User: The target is the purine-binding chemotaxis protein from Methanomethylovorans.

Target sequence: MNALMQKNQNTQHADSDLLQLVIFQLGDEEFGVDIMAVQEIIKMPAITAIPQVPEYVTGVINLRGRIIVVIDLGKKFNILSSEKNEEYKVIVVELGDQVIGMMVDSVSEVLRIPGTSVDPAPDIIASAVSSNYIQGVGKLDDRLLILLDLRNVLSEHETKELYQYV

Starting nanobody, numbered sequentially: EVQLVESGGGLVQPGGSLTLSCAASGSDFSNGYVAWYRQAPGKKRELVAGILGDDVTDYADSVKGRFTISRDNAKNSVYLQMNSLRAEDTAVYYCAVYRFTVGGETHWGQGTLVTVSS

A model of the two together, with the target as the first chain:
């Protein structure tokens, strides 16, 4: 009954062309990610370091018996993060058949924006930061959000390599 | 298997209050996204409120300032406090859990009816 499942999901989105976004901070920049990609958000837990991993890998955590690799998203994007460790959060996301934790400076809200307010990333963003990571730019009344496509932030191959260290 | 049970619905006069609850069994909510939706007769199901983690919330514009969503992970429950109820709030209210189980499927409860009428 694929039509019924599609109908239910389409009904949830049919009255409004709204994207539902988790808003987080890296340095001075605001980012958004589709809430449907997010499993949960947790406070920064104790991290178990892994030797000989890329610099953007913070380590691993034990999440209810499952070992999860955690990456520092600011380091992955070459953005200087704040030094306020007490506000750090880990956004747990599903990437294919694997789960990754992404450390961010803070998580501020869940917002809904019209899909029509999403524009292509400006040339300077597309050329300076890998455009593969960026779905677009969301316009709000008084600010702009960089919308991420998390599936492109860490490839399936990269994810498998990281889990080999565990 | 996750099962969601909504409760707290009923008949209330305009301006009144109700508290809805959604209890899960078979697994826990953890710090994932849990939302309340509603569906009035002849209308599409719409988001009312959602909560991610302990305190990251989302509200429909029509309920901001009147409704409050909260969670109590110790009781494996999510609550919707509804104040200043209006006739337009009349609907069946559903609890939904996203990415609660393997495979990322949304789970829905059976719903609880709220009727706001004098």
């Amino acid at each position: 009954m694929n039509a019924l499942m599609q109908k239910n999901q389409n009904t949830q989105h049919a009255d409004s062309d709204l994207l539902q976004l988790v808003i987080f901070q890296l340095g001075d920049e605001e980012f958004g990610v589709d809430i449907m990609a997010v499993q949960e958000i947790i406070k920064m837990p104790a991290i178990t370091a892994i030797p000989q991993v890329p610099e953007y890998v913070t380590g691993v955590i034990n999440l209810r018996g499952r070992i999860i690799v955690v990456i520092d998203l600011g380091k992955k994007f070459n953005i200087l993060s704040s030094e306020k460790n007490e506000e750090y959060k880990v956004i747990v996301v599903e990437l294919g058949d694997q789960v990754i934790g992404m450390m961010v400076d803070s998580v501020s809200e869940v917002l809904r924006i019209p899909g029509t307010s999403v524009d292509p990333a400006p040339d300077i963003i597309a050329s300076a930061v890998s455009s593969n990571y960026i779905q677009g730019v969301g316009k709000l009344d008084d600010r702009l959000l960089i919308l991420l496509d998390l599936r492109n932030v860490l490839s399936e191959h990269e994810t498998k390599e990281l889990y080999q260290y565990v | 298997e996750v099962q969601l049970v909504e409760s707290g619905g009923g008949l209330v006069q305009p301006g009144g209050s109700l508290t809805l609850s959604c209890a899960a069994s078979g697994s826990d909510f953890s710090n994932g996204y849990v939302a309340w939706y509603r569906q009035a007769p002849g209308k599409k199901r719409e988001l009312v409120a959602g909560i991610l983690g302990d305190d990251v919330t989302d509200y429909a514009d029509s309920v901001k300032g009147r409704f409050t969503i909260s969670r109590d992970n110790a009781k494996n429950s999510v609550y919707l406090q509804m104040n200043s109820l209006r006739a337009e709030d009349t609907a069946v209210y559903y609890c939904a859990v996203y990415r609660f189980t393997v495979g990322g499927e949304t789970h829905w409860g059976q719903g609880t009816l709220v009727t706001v009428s004098s």

Model: All structures and binding effects discussed here are computed by a model rather than measured.

User: What do N31R and D58E together do to binding?

Model: They are predicted to impair it severely. In the parent sequence, binder Asn31 in CDR1 rests against target Glu40, while Asp58 in CDR2 hydrogen-bonds to target Gln20, touches Val110 and forms a salt bridge with Arg112. The mutant cannot be placed reliably. Glutamate keeps the charge but may be too long for that network, although either mutation could be responsible.

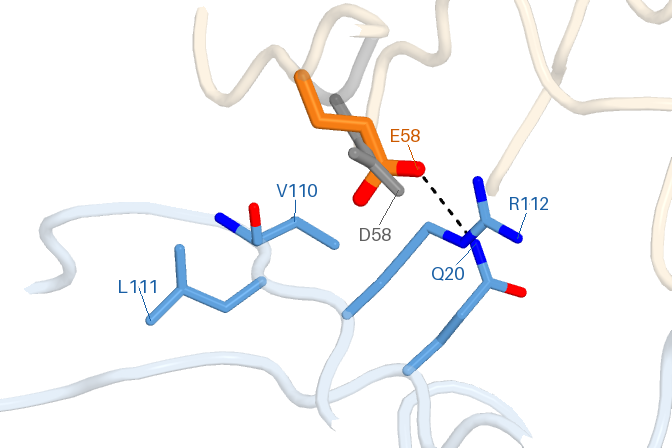
D58E, with the old side chain in gray, the new one in orange, and target Gln20, Val110 and Arg112 in blue. In every panel, a dashed line is a polar contact in that particular model; the text counts only contacts that most of the models share.

User: With V56I, would the complex be more or less stable?

Model: More stable, by prediction, so V56I enters the parent sequence. Both side chains at this CDR2 position lie against target strand residues Val107 and Glu109. Isoleucine keeps valine's branched shape and adds a carbon, which probably fills the same space more snugly.

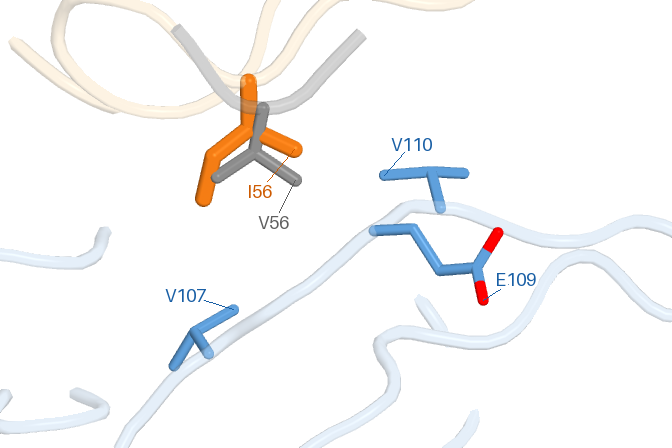
V56I beside target Val107, Glu109 and Val110.

User: Should V102G with G104P be considered a gain-of-binding variant?

Model: Yes, it gains predicted binding, and both CDR3 mutations are kept. Binder position 102 has no lasting target contact before or after. Gly104 grazes target Met36, and Pro104 grazes both Met36 and Glu94. Meanwhile, binder Asp28 loses its salt bridge to target Arg64, and Asn31 its packing against target Glu40. These contacts do not explain the gain; the pair may favor a more suitable loop shape.

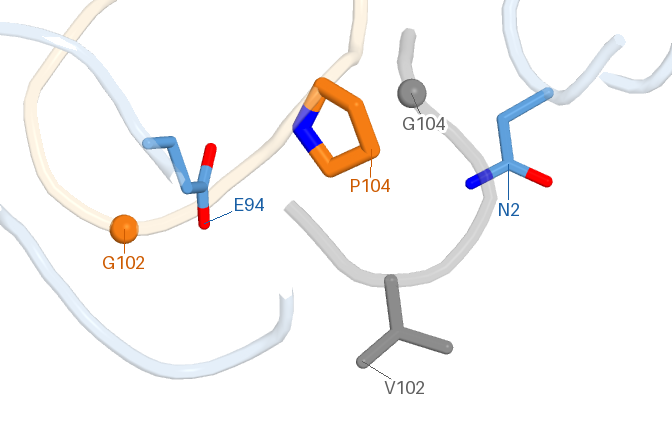
G104P and V102G with target Asn2 and Glu94.

User: How does G32H affect binding?

Model: It greatly weakens predicted binding and is dropped. Binder Gly32 in CDR1 only brushes target Gln39 and Glu40, whereas histidine presses against both. Binder Asn31 regains its packing with Glu40, but Tyr98 loses its own with target Ile35. The ring may crowd this spot, or the loop may need glycine's backbone freedom.

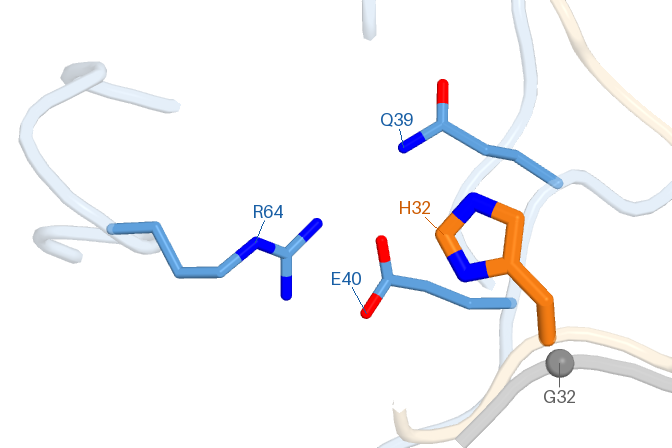
G32H near target Gln39, Glu40 and Arg64.

User: Would Y33A plus Y59N make the complex more or less stable?

Model: Much less stable in the model, so both tyrosines stay. Binder Tyr33 in CDR1 hydrogen-bonds to target Gln20 and lies against Ile35 and Val110, while Tyr59 in CDR2 makes a backbone hydrogen bond to target Arg112. No dependable arrangement emerges for the mutant. Losing Tyr33's ring and hydroxyl is a plausible cause, but this round does not separate the mutations.

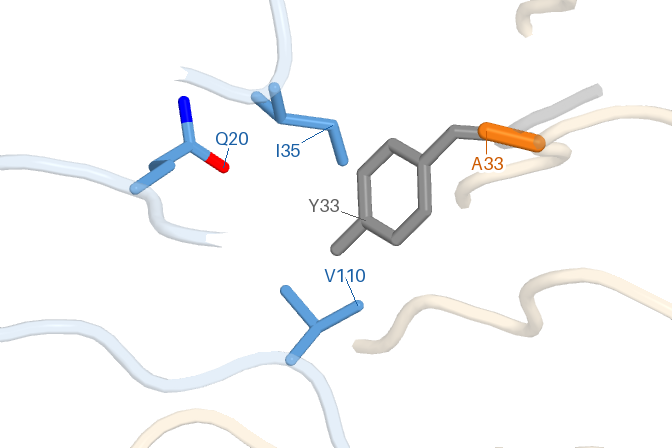
Y33A with target Gln20, Ile35 and Val110.

User: Does R99H count as a gain of binding?

Model: No, predicted binding is about the same, and the parent sequence stands. Binder Arg99 in CDR3 has no persistent target contact. Histidine hydrogen-bonds to the backbone of target Met36 and Val38 and sits against Met36 and Gln39. The cost of burying polar groups may cancel what these contacts add.

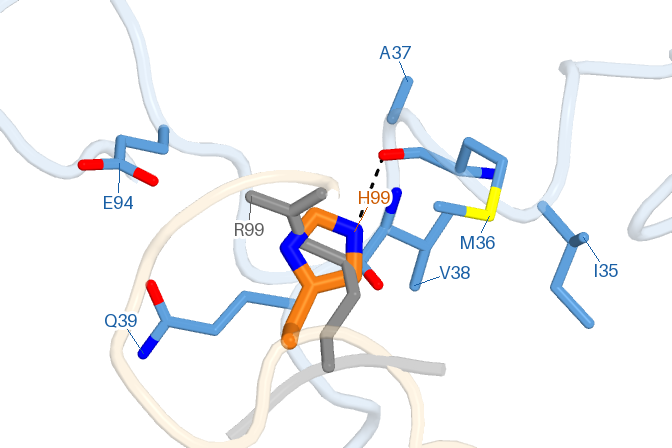
R99H alongside target Met36, Val38 and Gln39.

User: Explain what G103R and E105K do to binding.

Model: Together they impair modelled binding, and neither is kept. In CDR3, Gly103 lightly touches target Glu94, but arginine finds no steady partner despite that nearby acid. Binder position 105 has none in either form. Lost flexibility or added positive charge might be responsible.

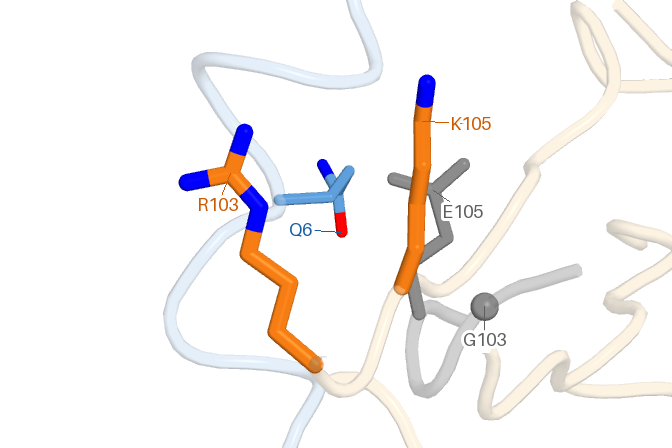
E105K and G103R with target Gln6.

User: If G32Y and T106W went in, how would the complex's stability change?

Model: It is expected to fall sharply, so the parent sequence is unchanged. Binder Gly32 skims target Gln39 and Glu40, and Thr106 in CDR3 skims target Met36. With two large aromatics there, the model finds no convincing placement. This fits the preference for glycine suggested by G32H, though the tryptophan may contribute.

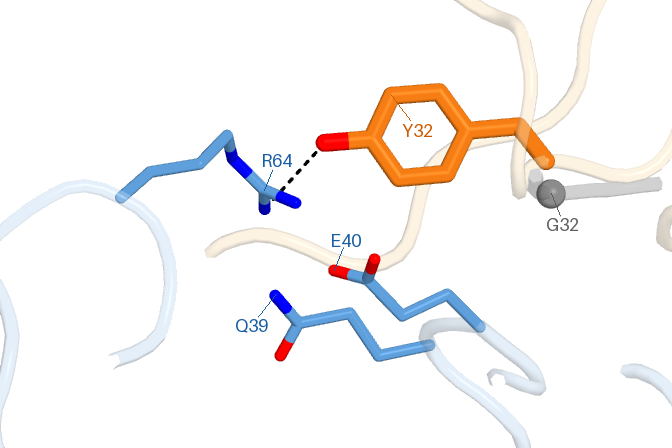
G32Y near target Gln39, Glu40 and Arg64.

User: Is P104Y a gain-of-binding variant?

Model: No, it loses a great deal of predicted binding, and proline stays. Binder Pro104 only brushes target Met36 and Glu94, while tyrosine settles against Met36. Since closer contact does not help, proline's value may lie in constraining CDR3.

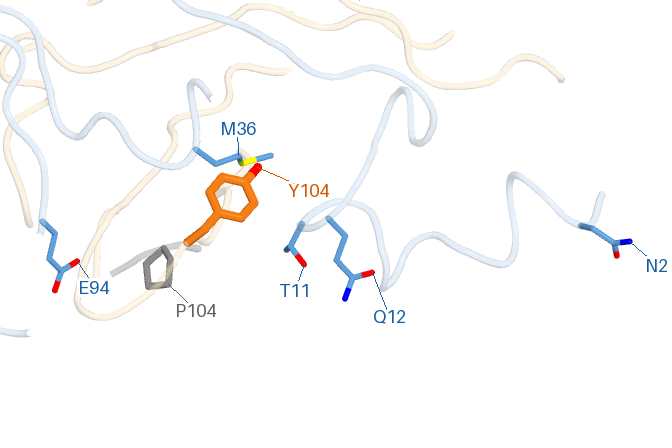
P104Y with target residues including Met36 and Glu94.

User: What is the effect of R99Y with E105L?

Model: The pair strongly impairs computed binding and is discarded. Neither CDR3 position holds a target contact before or after. Target Gln20 gains a hydrogen bond from binder Asp58 and loses one from Tyr98, an exchange that does not readily explain so large a drop.

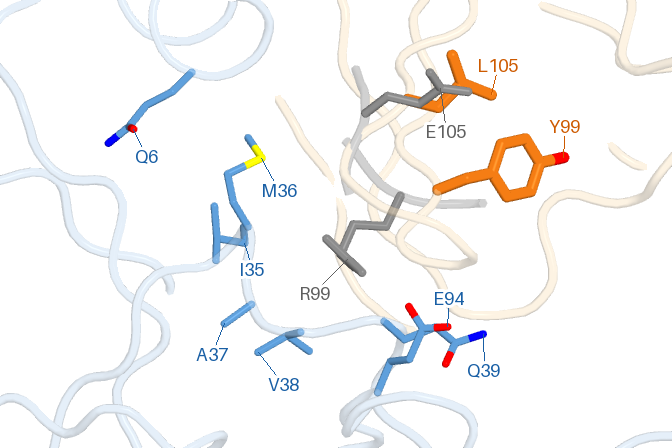
R99Y and E105L with target Gln6, Ile35 through Gln39, and Glu94.

User: Would N31G and Y98R leave the complex more or less stable?

Model: More stable, the model predicts, and both join the parent sequence. Binder Asn31 only grazes target Glu40, Ile41 and Ile42, whereas Gly31 forms a backbone-to-backbone hydrogen bond with Ile41, perhaps because it can approach the strand more closely. In CDR3, Tyr98 hydrogen-bonds to target Gln20 and rests on Ile35 and Met36; Arg98 keeps the Met36 contact and hydrogen-bonds to Ile35's backbone.

The nanobody also shifts, bringing its Asp28 against target Arg64, while its Tyr33 gains packing and Asp58 a hydrogen bond with target Gln20. Neither mutation can take the credit alone.

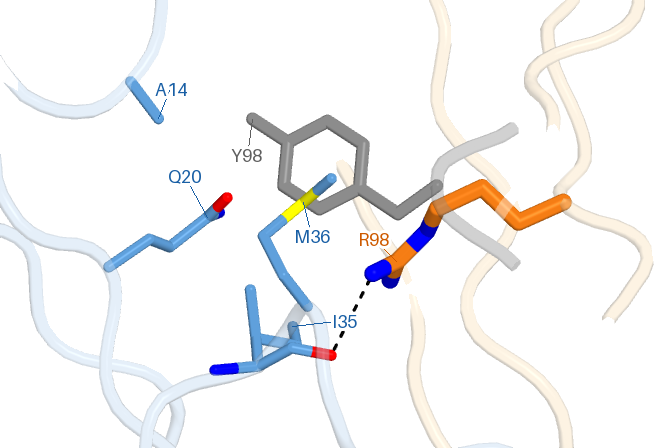
Y98R beside target Gln20, Ile35 and Met36.

User: Does R98V with G103K gain binding?

Model: No, it loses predicted binding and is set aside. Binder Val98 still meets target Met36, but its side chain cannot replace arginine's hydrogen bond to Ile35. Gly103's backbone hydrogen bond to target Glu94, present in the parent sequence, disappears with lysine, and the nanobody repositions. Either loss could matter.

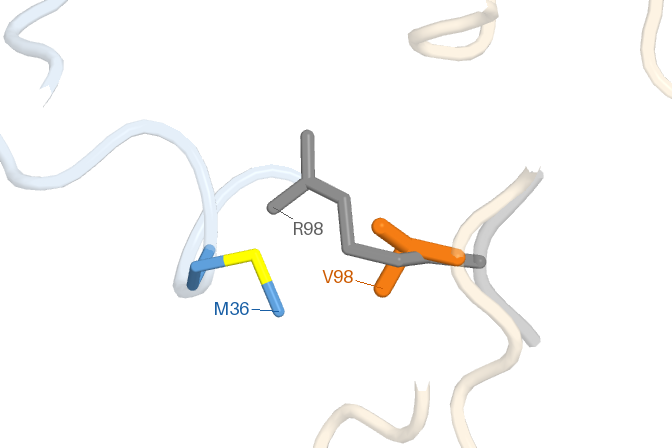
R98V beside target Met36, with the old binder overlaid on the new pose.

User: What do T101D and G103D do to binding?

Model: They are predicted to weaken it greatly, so neither is retained. In CDR3, Thr101 brushes target Glu94 and Gly103 bonds to it through the backbone; neither aspartate keeps a target contact. Repulsion from Glu94 is plausible. However, variants with arginine or lysine at 103 also fall behind, suggesting that glycine itself matters.

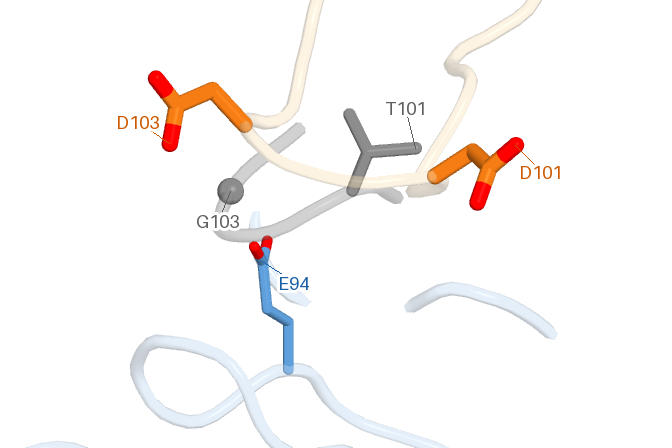
G103D and T101D near target Glu94, with the old binder overlaid on the new pose.

User: With S30Y and F100S, is the complex more or less stable?

Model: Less stable by prediction, so the parent sequence holds. Binder Phe100 in CDR3 covers target Ala37, Val38, Gln39 and Glu94, while serine merely skims Met36 and Glu94. In CDR1, Ser30's light contact with target Glu40 and Arg64 becomes tyrosine packing against Arg64. The nanobody shifts: its Gly31 gains a backbone hydrogen bond to Glu40, but Asp28 leaves Arg64 and Gly103 loses its bond to Glu94. Losing the phenyl ring may outweigh the gains, though the mutations are not tested separately.

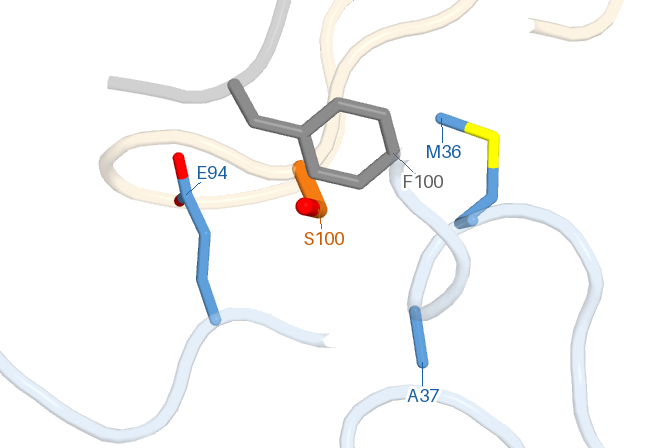
F100S with target Met36, Ala37 and Glu94, with the old binder overlaid on the new pose.

User: Should Y33S with D58M be considered a gain of binding?

Model: No, predicted binding drops steeply, and the pair is rejected. Binder Tyr33 and Asp58 both hydrogen-bond to target Gln20; the tyrosine also rests on Ile35, and the aspartate touches Val110 and pairs with Arg112. The mutant has no reliable placement, plausibly because serine lacks the ring and methionine the charge.

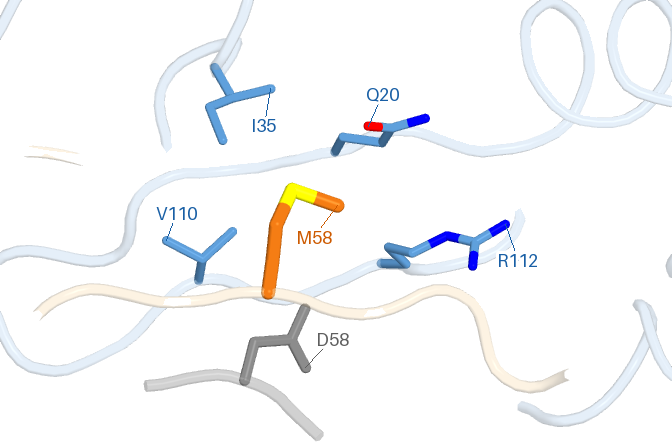
D58M with target Gln20, Ile35, Val110 and Arg112.

User: Which design is best overall, and what does this target want?

Model: The best carries N31G, V56I, Y98R, V102G and G104P, with a confidently modelled interface and far better predicted binding than the start.

Its sequence is: EVQLVESGGGLVQPGGSLTLSCAASGSDFSGGYVAWYRQAPGKKRELVAGILGDDITDYADSVKGRFTISRDNAKNSVYLQMNSLRAEDTAVYYCAVRRFTGGPETHWGQGTLVTVSS

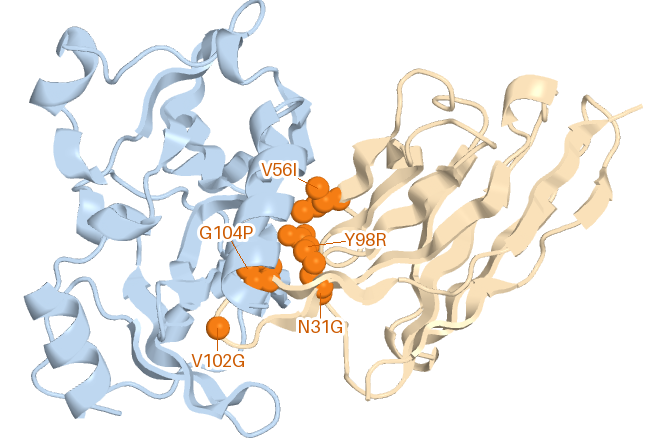
The final complex, with the target pale blue, the binder pale orange and side chains that differ from the start as orange spheres.

The predictions favor hydrophobic CDR2 side chains against the target's strands: Leu52 on target Val22, Ile41 and Val110, and Ile56 on target Val107 and Glu109. Beside them, the binder's aromatic Tyr33 and acidic Asp58 share target Gln20, while Asp58, Tyr59's backbone and framework Leu47 engage target Arg112.

In CDR3, they favor Arg98 donating a hydrogen bond to target Ile35's backbone, aromatic Phe100 across target Ala37 to Gln39, and Pro104 against target Met36. Glycines appear to suit close backbone approaches, with binder Gly31 bonding to target Ile41, and Gly102 and Gly103 to target Glu94.

They disfavor bulk at binder position 32 and tyrosine at 104. From paired mutations only, they also argue against charge at 103 and against replacing Tyr33, Asp58, Arg98 or Phe100.